The starting design is a nanobody that sits against thioredoxin from Moheibacter, touching it with all three CDR loops and part of its framework. Every structure and binding outcome here comes from a prediction model, and none has been measured.

Target: MFVEIAEDNLQEVLNQNPKVLVQFGATWCGNCRLLKPKVKRLAEAYPEIQFIYVDAEKFPESRKLAEVNNLPTFAIFKDGKFVNQVVTSKEEHLKEITNEIAGL

Starting nanobody: QVQLQESGGGLVQAGGSLRLSCAASGYTDSIDIMGWYRQAPGKEREFVAAIYWDGETYYADSVKGRFTISRDNAKNTVYLQMNSLKPEDTAVYYCAAGRGDRIRPAYWGQGTQVTVSS

Numbering is sequential along each chain, with no antibody scheme applied. The target's Trp28, on a loop, rests against the binder's Ile33, Tyr37, Ala96 and Pro105. CDR2 meets the target around Gly30 and Arg33, while CDR3 reaches its Glu57, Asn70 and Leu71. Each mutant is built on and compared with the best design so far, the incumbent.

Gly35→Arg changes a CDR1 residue that only grazes the target's Trp28. The result is a predicted gain, and this mutant becomes the incumbent. Arg35 lies against Trp28 and forms a salt bridge with the target's Glu57. The pose shifts too: the binder's Tyr37 leaves Trp28 to hydrogen-bond with Glu57, and its Phe47 moves from the target's Thr27 to Trp28. A long cationic side chain probably suits a spot between an indole ring and a carboxylate.

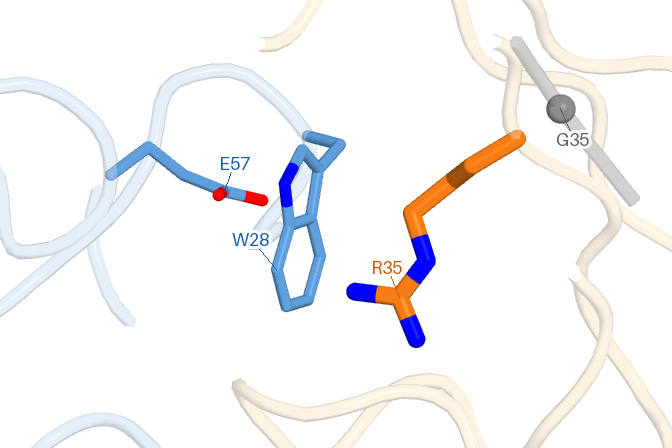
Gly35→Arg with the old binder laid onto the new pose, showing the old residue in gray, the new in orange and target Trp28 and Glu57 in blue. Dashes in these pictures mark polar contacts in a single prediction; the discussion ignores those that don't recur across predictions.

Tyr52→Glu replaces a CDR2 residue that now hydrogen-bonds to the backbone of the target's Trp28. It gives a predicted loss. Glu52 merely brushes Trp28, and new contacts elsewhere, including a salt bridge from binder Asp61 to target Lys58, apparently cannot make up for the missing bond.

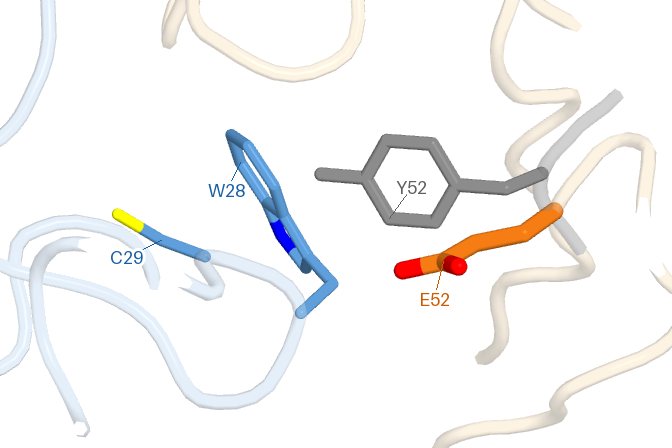
Tyr52→Glu beside target Trp28 and Cys29.

In CDR3, Arg102→Val alters a residue in light contact with the target's Trp28, Asn69 and Asn70. Predicted binding is about level, so the incumbent stays. Valine makes the same faint contacts, suggesting that arginine's charge and length add little.

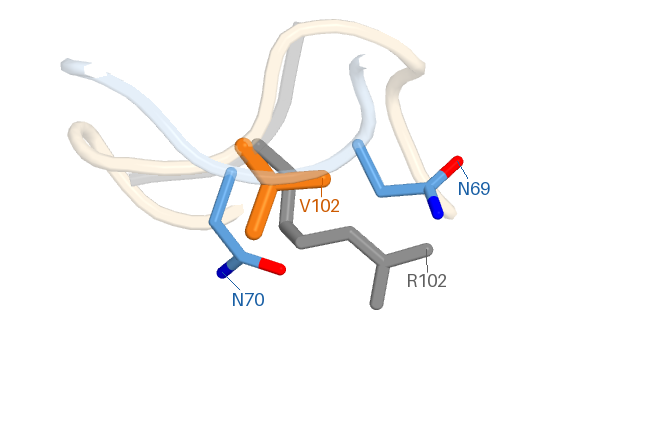
Arg102→Val near target Asn69 and Asn70.

Arg102→Pro replaces the same loosely engaged arginine. A large predicted loss follows, and the binder has no reliable placement. Proline restricts the backbone and lacks an amide hydrogen, either of which could distort CDR3.

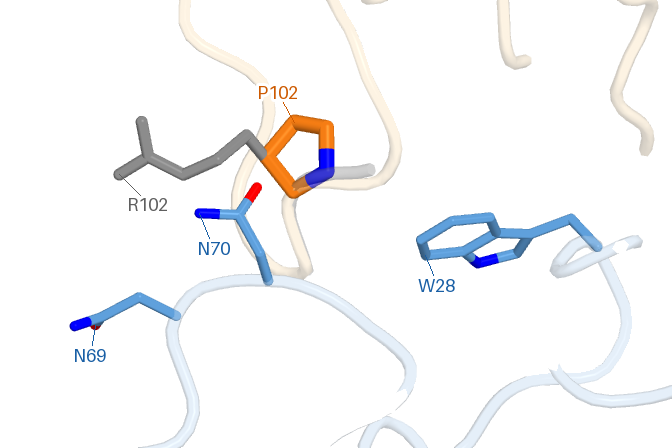
Arg102→Pro with target Trp28, Asn69 and Asn70.

Ala50→Val enlarges a CDR2 side chain that rests against the target's Trp28. The predicted loss is large, with no dependable pose. The space beside the indole probably fits a methyl group but not a branched side chain.

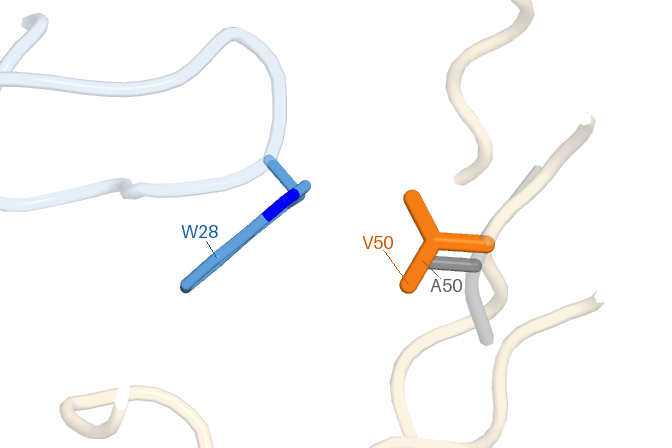
Ala50→Val next to target Trp28.

Gly100→Leu adds a side chain where CDR3 just skims the target's Trp28. This brings a large predicted loss and leaves the docking uncertain. The loop may need glycine's small size or its unusual backbone angles.

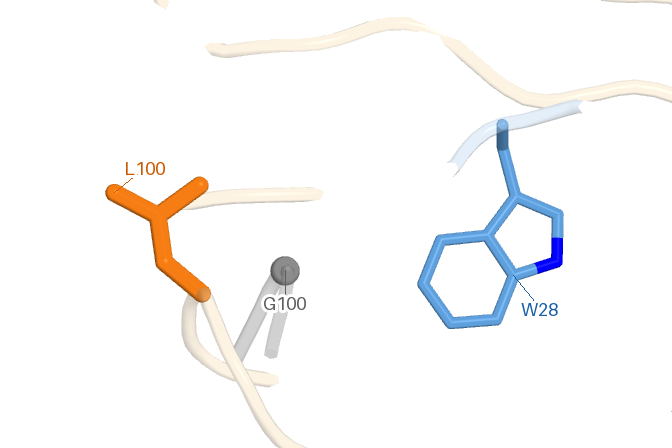
Gly100→Leu laid onto the earlier design's pose, with target Trp28.

Ile103→Gly removes a CDR3 side chain nestled among the target's Trp28, Ala56, Glu57, Arg63, Asn69 and Leu71, at a position whose backbone hydrogen-bonds with that of Asn69. The mutant suffers a large predicted loss and cannot be placed with confidence. Isoleucine likely serves as a hydrophobic anchor, filling a hollow that glycine would leave empty.

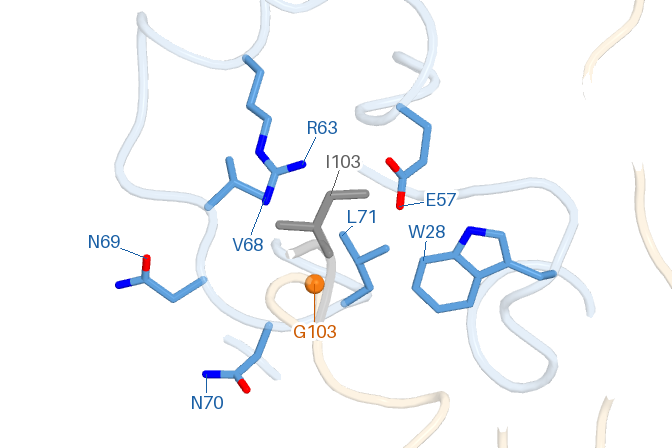
Ile103→Gly among target Trp28, Glu57, Arg63 and Val68 through Leu71.

Gly100→Thr puts a small, polar, branched residue in place of the glycine at the edge of the target's Trp28. The outcome is a predicted loss. Thr100 scarcely meets the target's Trp28 and Cys29, so contacts offer little explanation. Taken with leucine, it suggests that the loop tolerates added bulk poorly here.

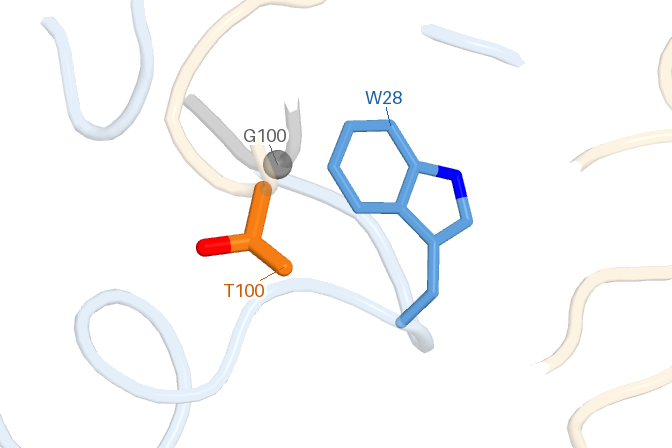
Gly100→Thr beside target Trp28.

Arg102→Gly strips away the side chain lying loosely by the target's Trp28, Asn69 and Asn70. There is a large predicted loss, although those faint contacts persist. Since valine is tolerated while proline and glycine are not, this position probably helps set the shape of the backbone, which glycine would make too flexible.

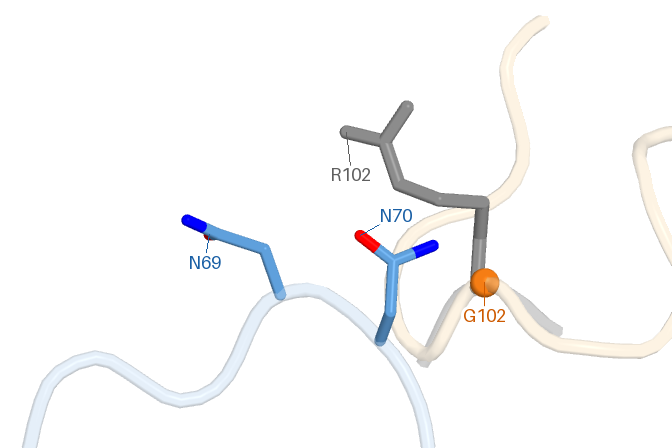
Arg102→Gly near target Asn69 and Asn70.

Asp101→Arg reverses the charge of a CDR3 residue that hydrogen-bonds to the target's Asn70 and pairs backbone to backbone with its Leu71. A large predicted loss results, and no trustworthy pose emerges. The long cation may disturb the close fit between these two stretches of chain.

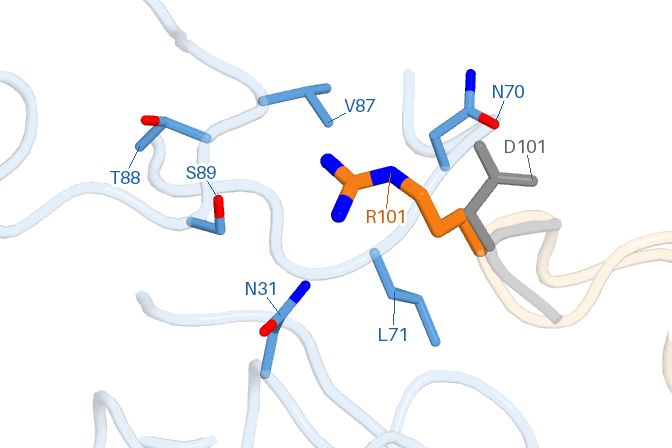
Asp101→Arg with target residues including Asn31, Asn70 and Leu71.

Arg104→Gly removes a positive charge in CDR3 that sits close to another, the target's Arg63. The mutant shows a large predicted loss, with its position on the target unresolved. Any relief from repulsion seems to be outweighed, perhaps because glycine loosens the loop next to the Ile103 anchor.

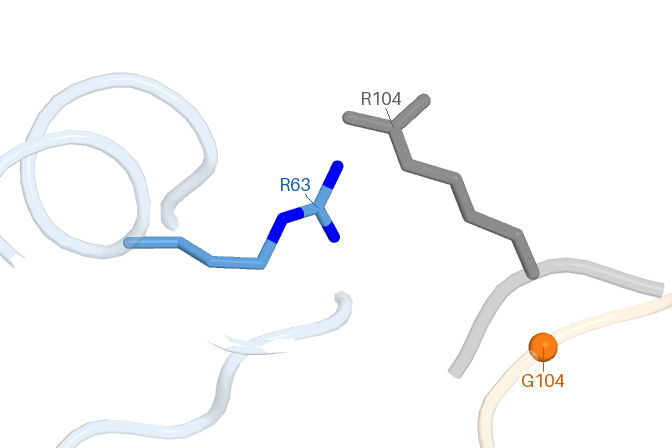
Arg104→Gly laid onto the earlier design's pose, with target Arg63.

Arg35→Lys exchanges the cation that lies on the target's Trp28 and pairs with its Glu57. Predicted binding is essentially unchanged, and the incumbent keeps arginine. Lysine preserves both interactions, while a salt bridge appears between binder Glu56 and target Arg33. Either long, positive side chain appears to serve.

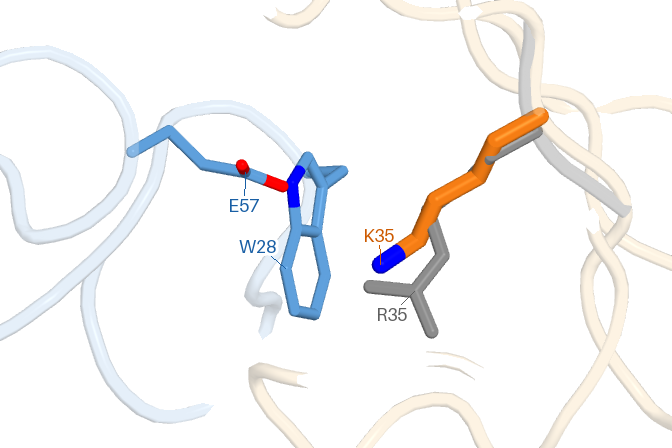
Arg35→Lys with target Trp28 and Glu57.

Arg104→Leu puts a neutral side chain in place of the arginine near the target's Arg63. It yields a predicted gain and becomes the incumbent, carrying Arg35 with it. Leu104 has no consistent target contact, but the binder's Phe47 and Tyr58 now touch the target's Thr27 and Gly30, respectively. Leucine plausibly removes the repulsion without the flexibility that glycine introduces.

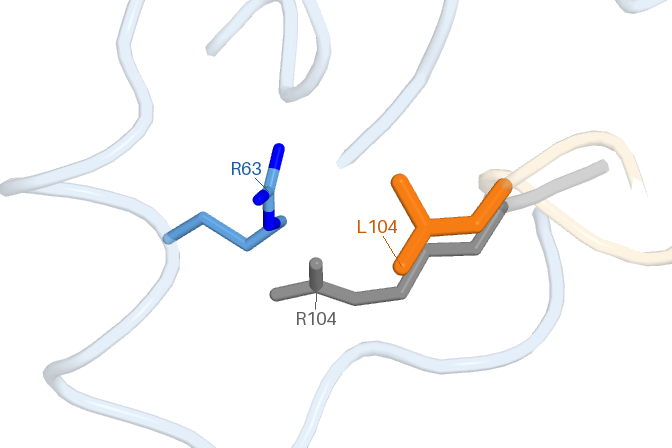
Arg104→Leu with target Arg63.

Ile33→Val trims one carbon from a CDR1 side chain pressed against the target's Trp28. The cost is a large predicted loss. Val33 no longer holds any steady contact with the target, so isoleucine's extra reach seems necessary to meet the ring.

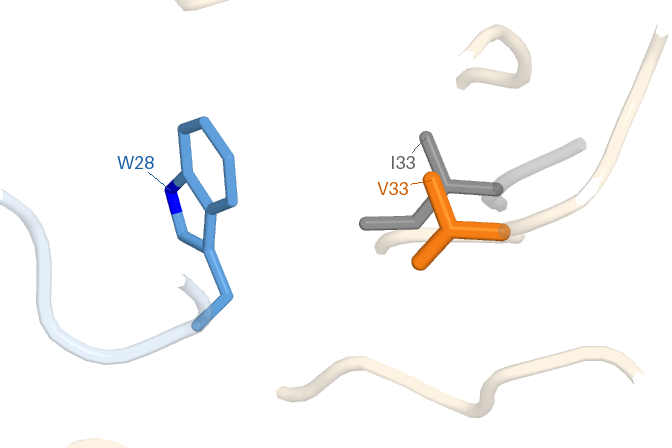
Ile33→Val with target Trp28.

Tyr58→Phe takes the hydroxyl off a CDR2 ring that lies against the target's Trp28 and Gly30. The prediction hardly moves, and tyrosine stays. Phe58 keeps both contacts and also touches the target's Arg33, which suggests that the ring does most of the work.

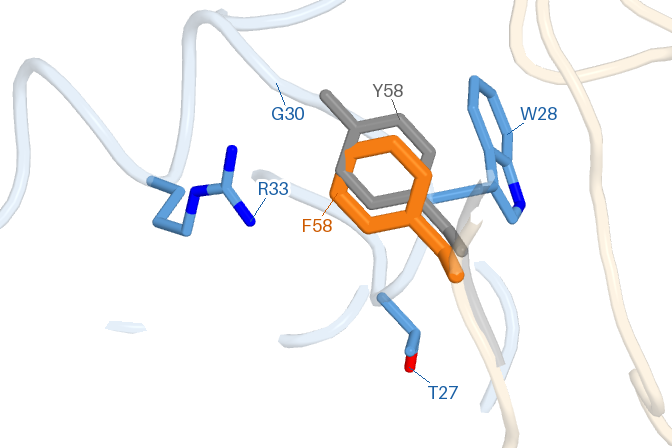
Tyr58→Phe with target Thr27, Trp28, Gly30 and Arg33.

Tyr52→Phe makes the same mutation at the tyrosine that hydrogen-bonds to the backbone of the target's Trp28. Here it causes a large predicted loss. Phe52 makes only glancing contact with Trp28. Both replacements at this position lose the bond, pointing to a precisely placed hydroxyl, though that does not explain why phenylalanine costs more than glutamate did in the earlier incumbent.

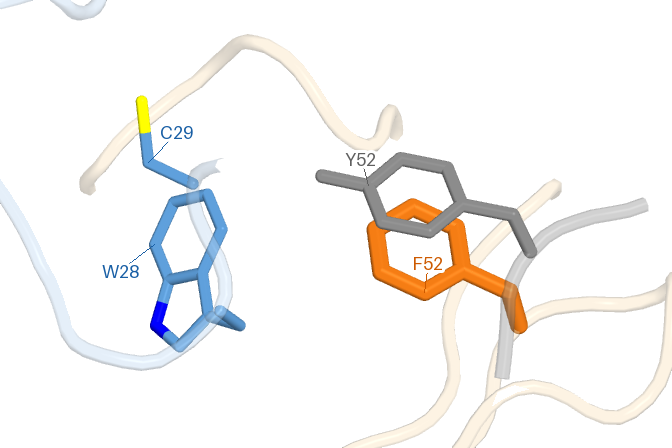
Tyr52→Phe beside target Trp28 and Cys29.

Ile103→Leu moves the branch point of the anchor that now contacts the target's Ala56, Glu57, Arg63, Asn69 and Leu71. A predicted gain makes this mutant the incumbent. Leu103 no longer packs against Asn69, but retains the backbone hydrogen bond to it and the other contacts. Its shape may suit the hollow better, although the contacts alone do not show why.

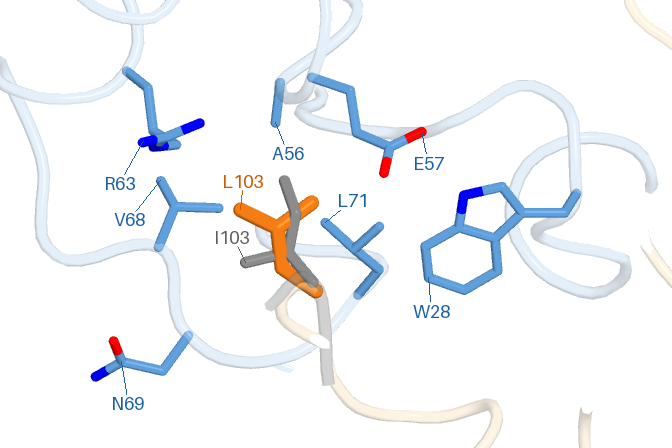
Ile103→Leu among target residues including Ala56, Glu57, Arg63, Asn69 and Leu71.

Tyr58→Glu substitutes an acid for the ring that, in this incumbent, touches the target's Trp28, Gly30 and Arg33. It produces a predicted loss and is not kept. Glu58 still meets Trp28 and forms a salt bridge with Arg33, but gives up Gly30. An ion pair here is probably worth less than the broad packing of either aromatic ring.

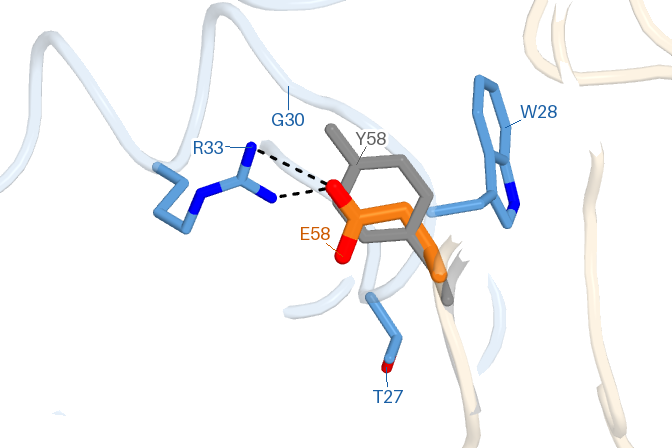
Tyr58→Glu with target Thr27, Trp28, Gly30 and Arg33.

The best design overall is Gly35→Arg + Ile103→Leu + Arg104→Leu, a large predicted gain over the start with a confidently modelled interface.

Final nanobody: QVQLQESGGGLVQAGGSLRLSCAASGYTDSIDIMRWYRQAPGKEREFVAAIYWDGETYYADSVKGRFTISRDNAKNTVYLQMNSLKPEDTAVYYCAAGRGDRLLPAYWGQGTQVTVSS

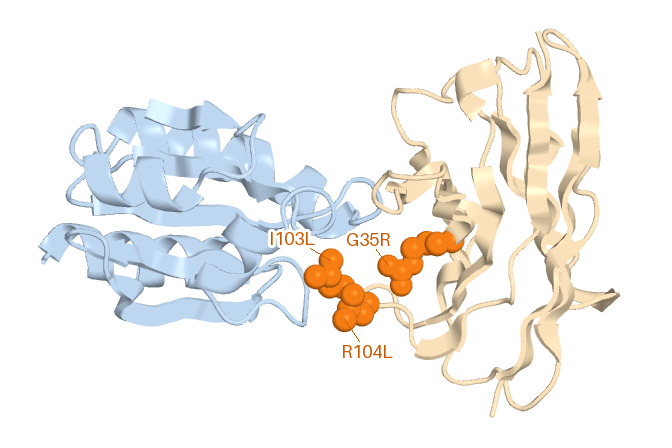
The final complex, with the target pale blue, the binder pale orange and the side chains that differ from the start as orange spheres.

The predictions favor a binder that closely surrounds the target's Trp28, using the reach of Ile33, the ring of Phe47, a small Ala50, an aromatic residue at 58 and the hydrogen bond from Tyr52. Binder position 35 prefers a long cation, arginine or lysine. Either can pair with the target's Glu57, although in the final model Arg35 shows only its packing on Trp28, and the binder's Tyr37 supplies the hydrogen bond to Glu57.

In CDR3, the predictions favor Asp101 and a hydrophobic anchor at 103, with leucine the best of those tried; their backbones bond to the target's loop from Asn69 to Leu71. At binder position 104, near the target's Arg63, neutral leucine is preferred to arginine. The binder changes to avoid are added bulk at 50 or 100, a shorter side chain at 33, loss of the hydroxyl at 52, an acid at 58, arginine at 101, proline at 102, and glycine anywhere from 102 to 104.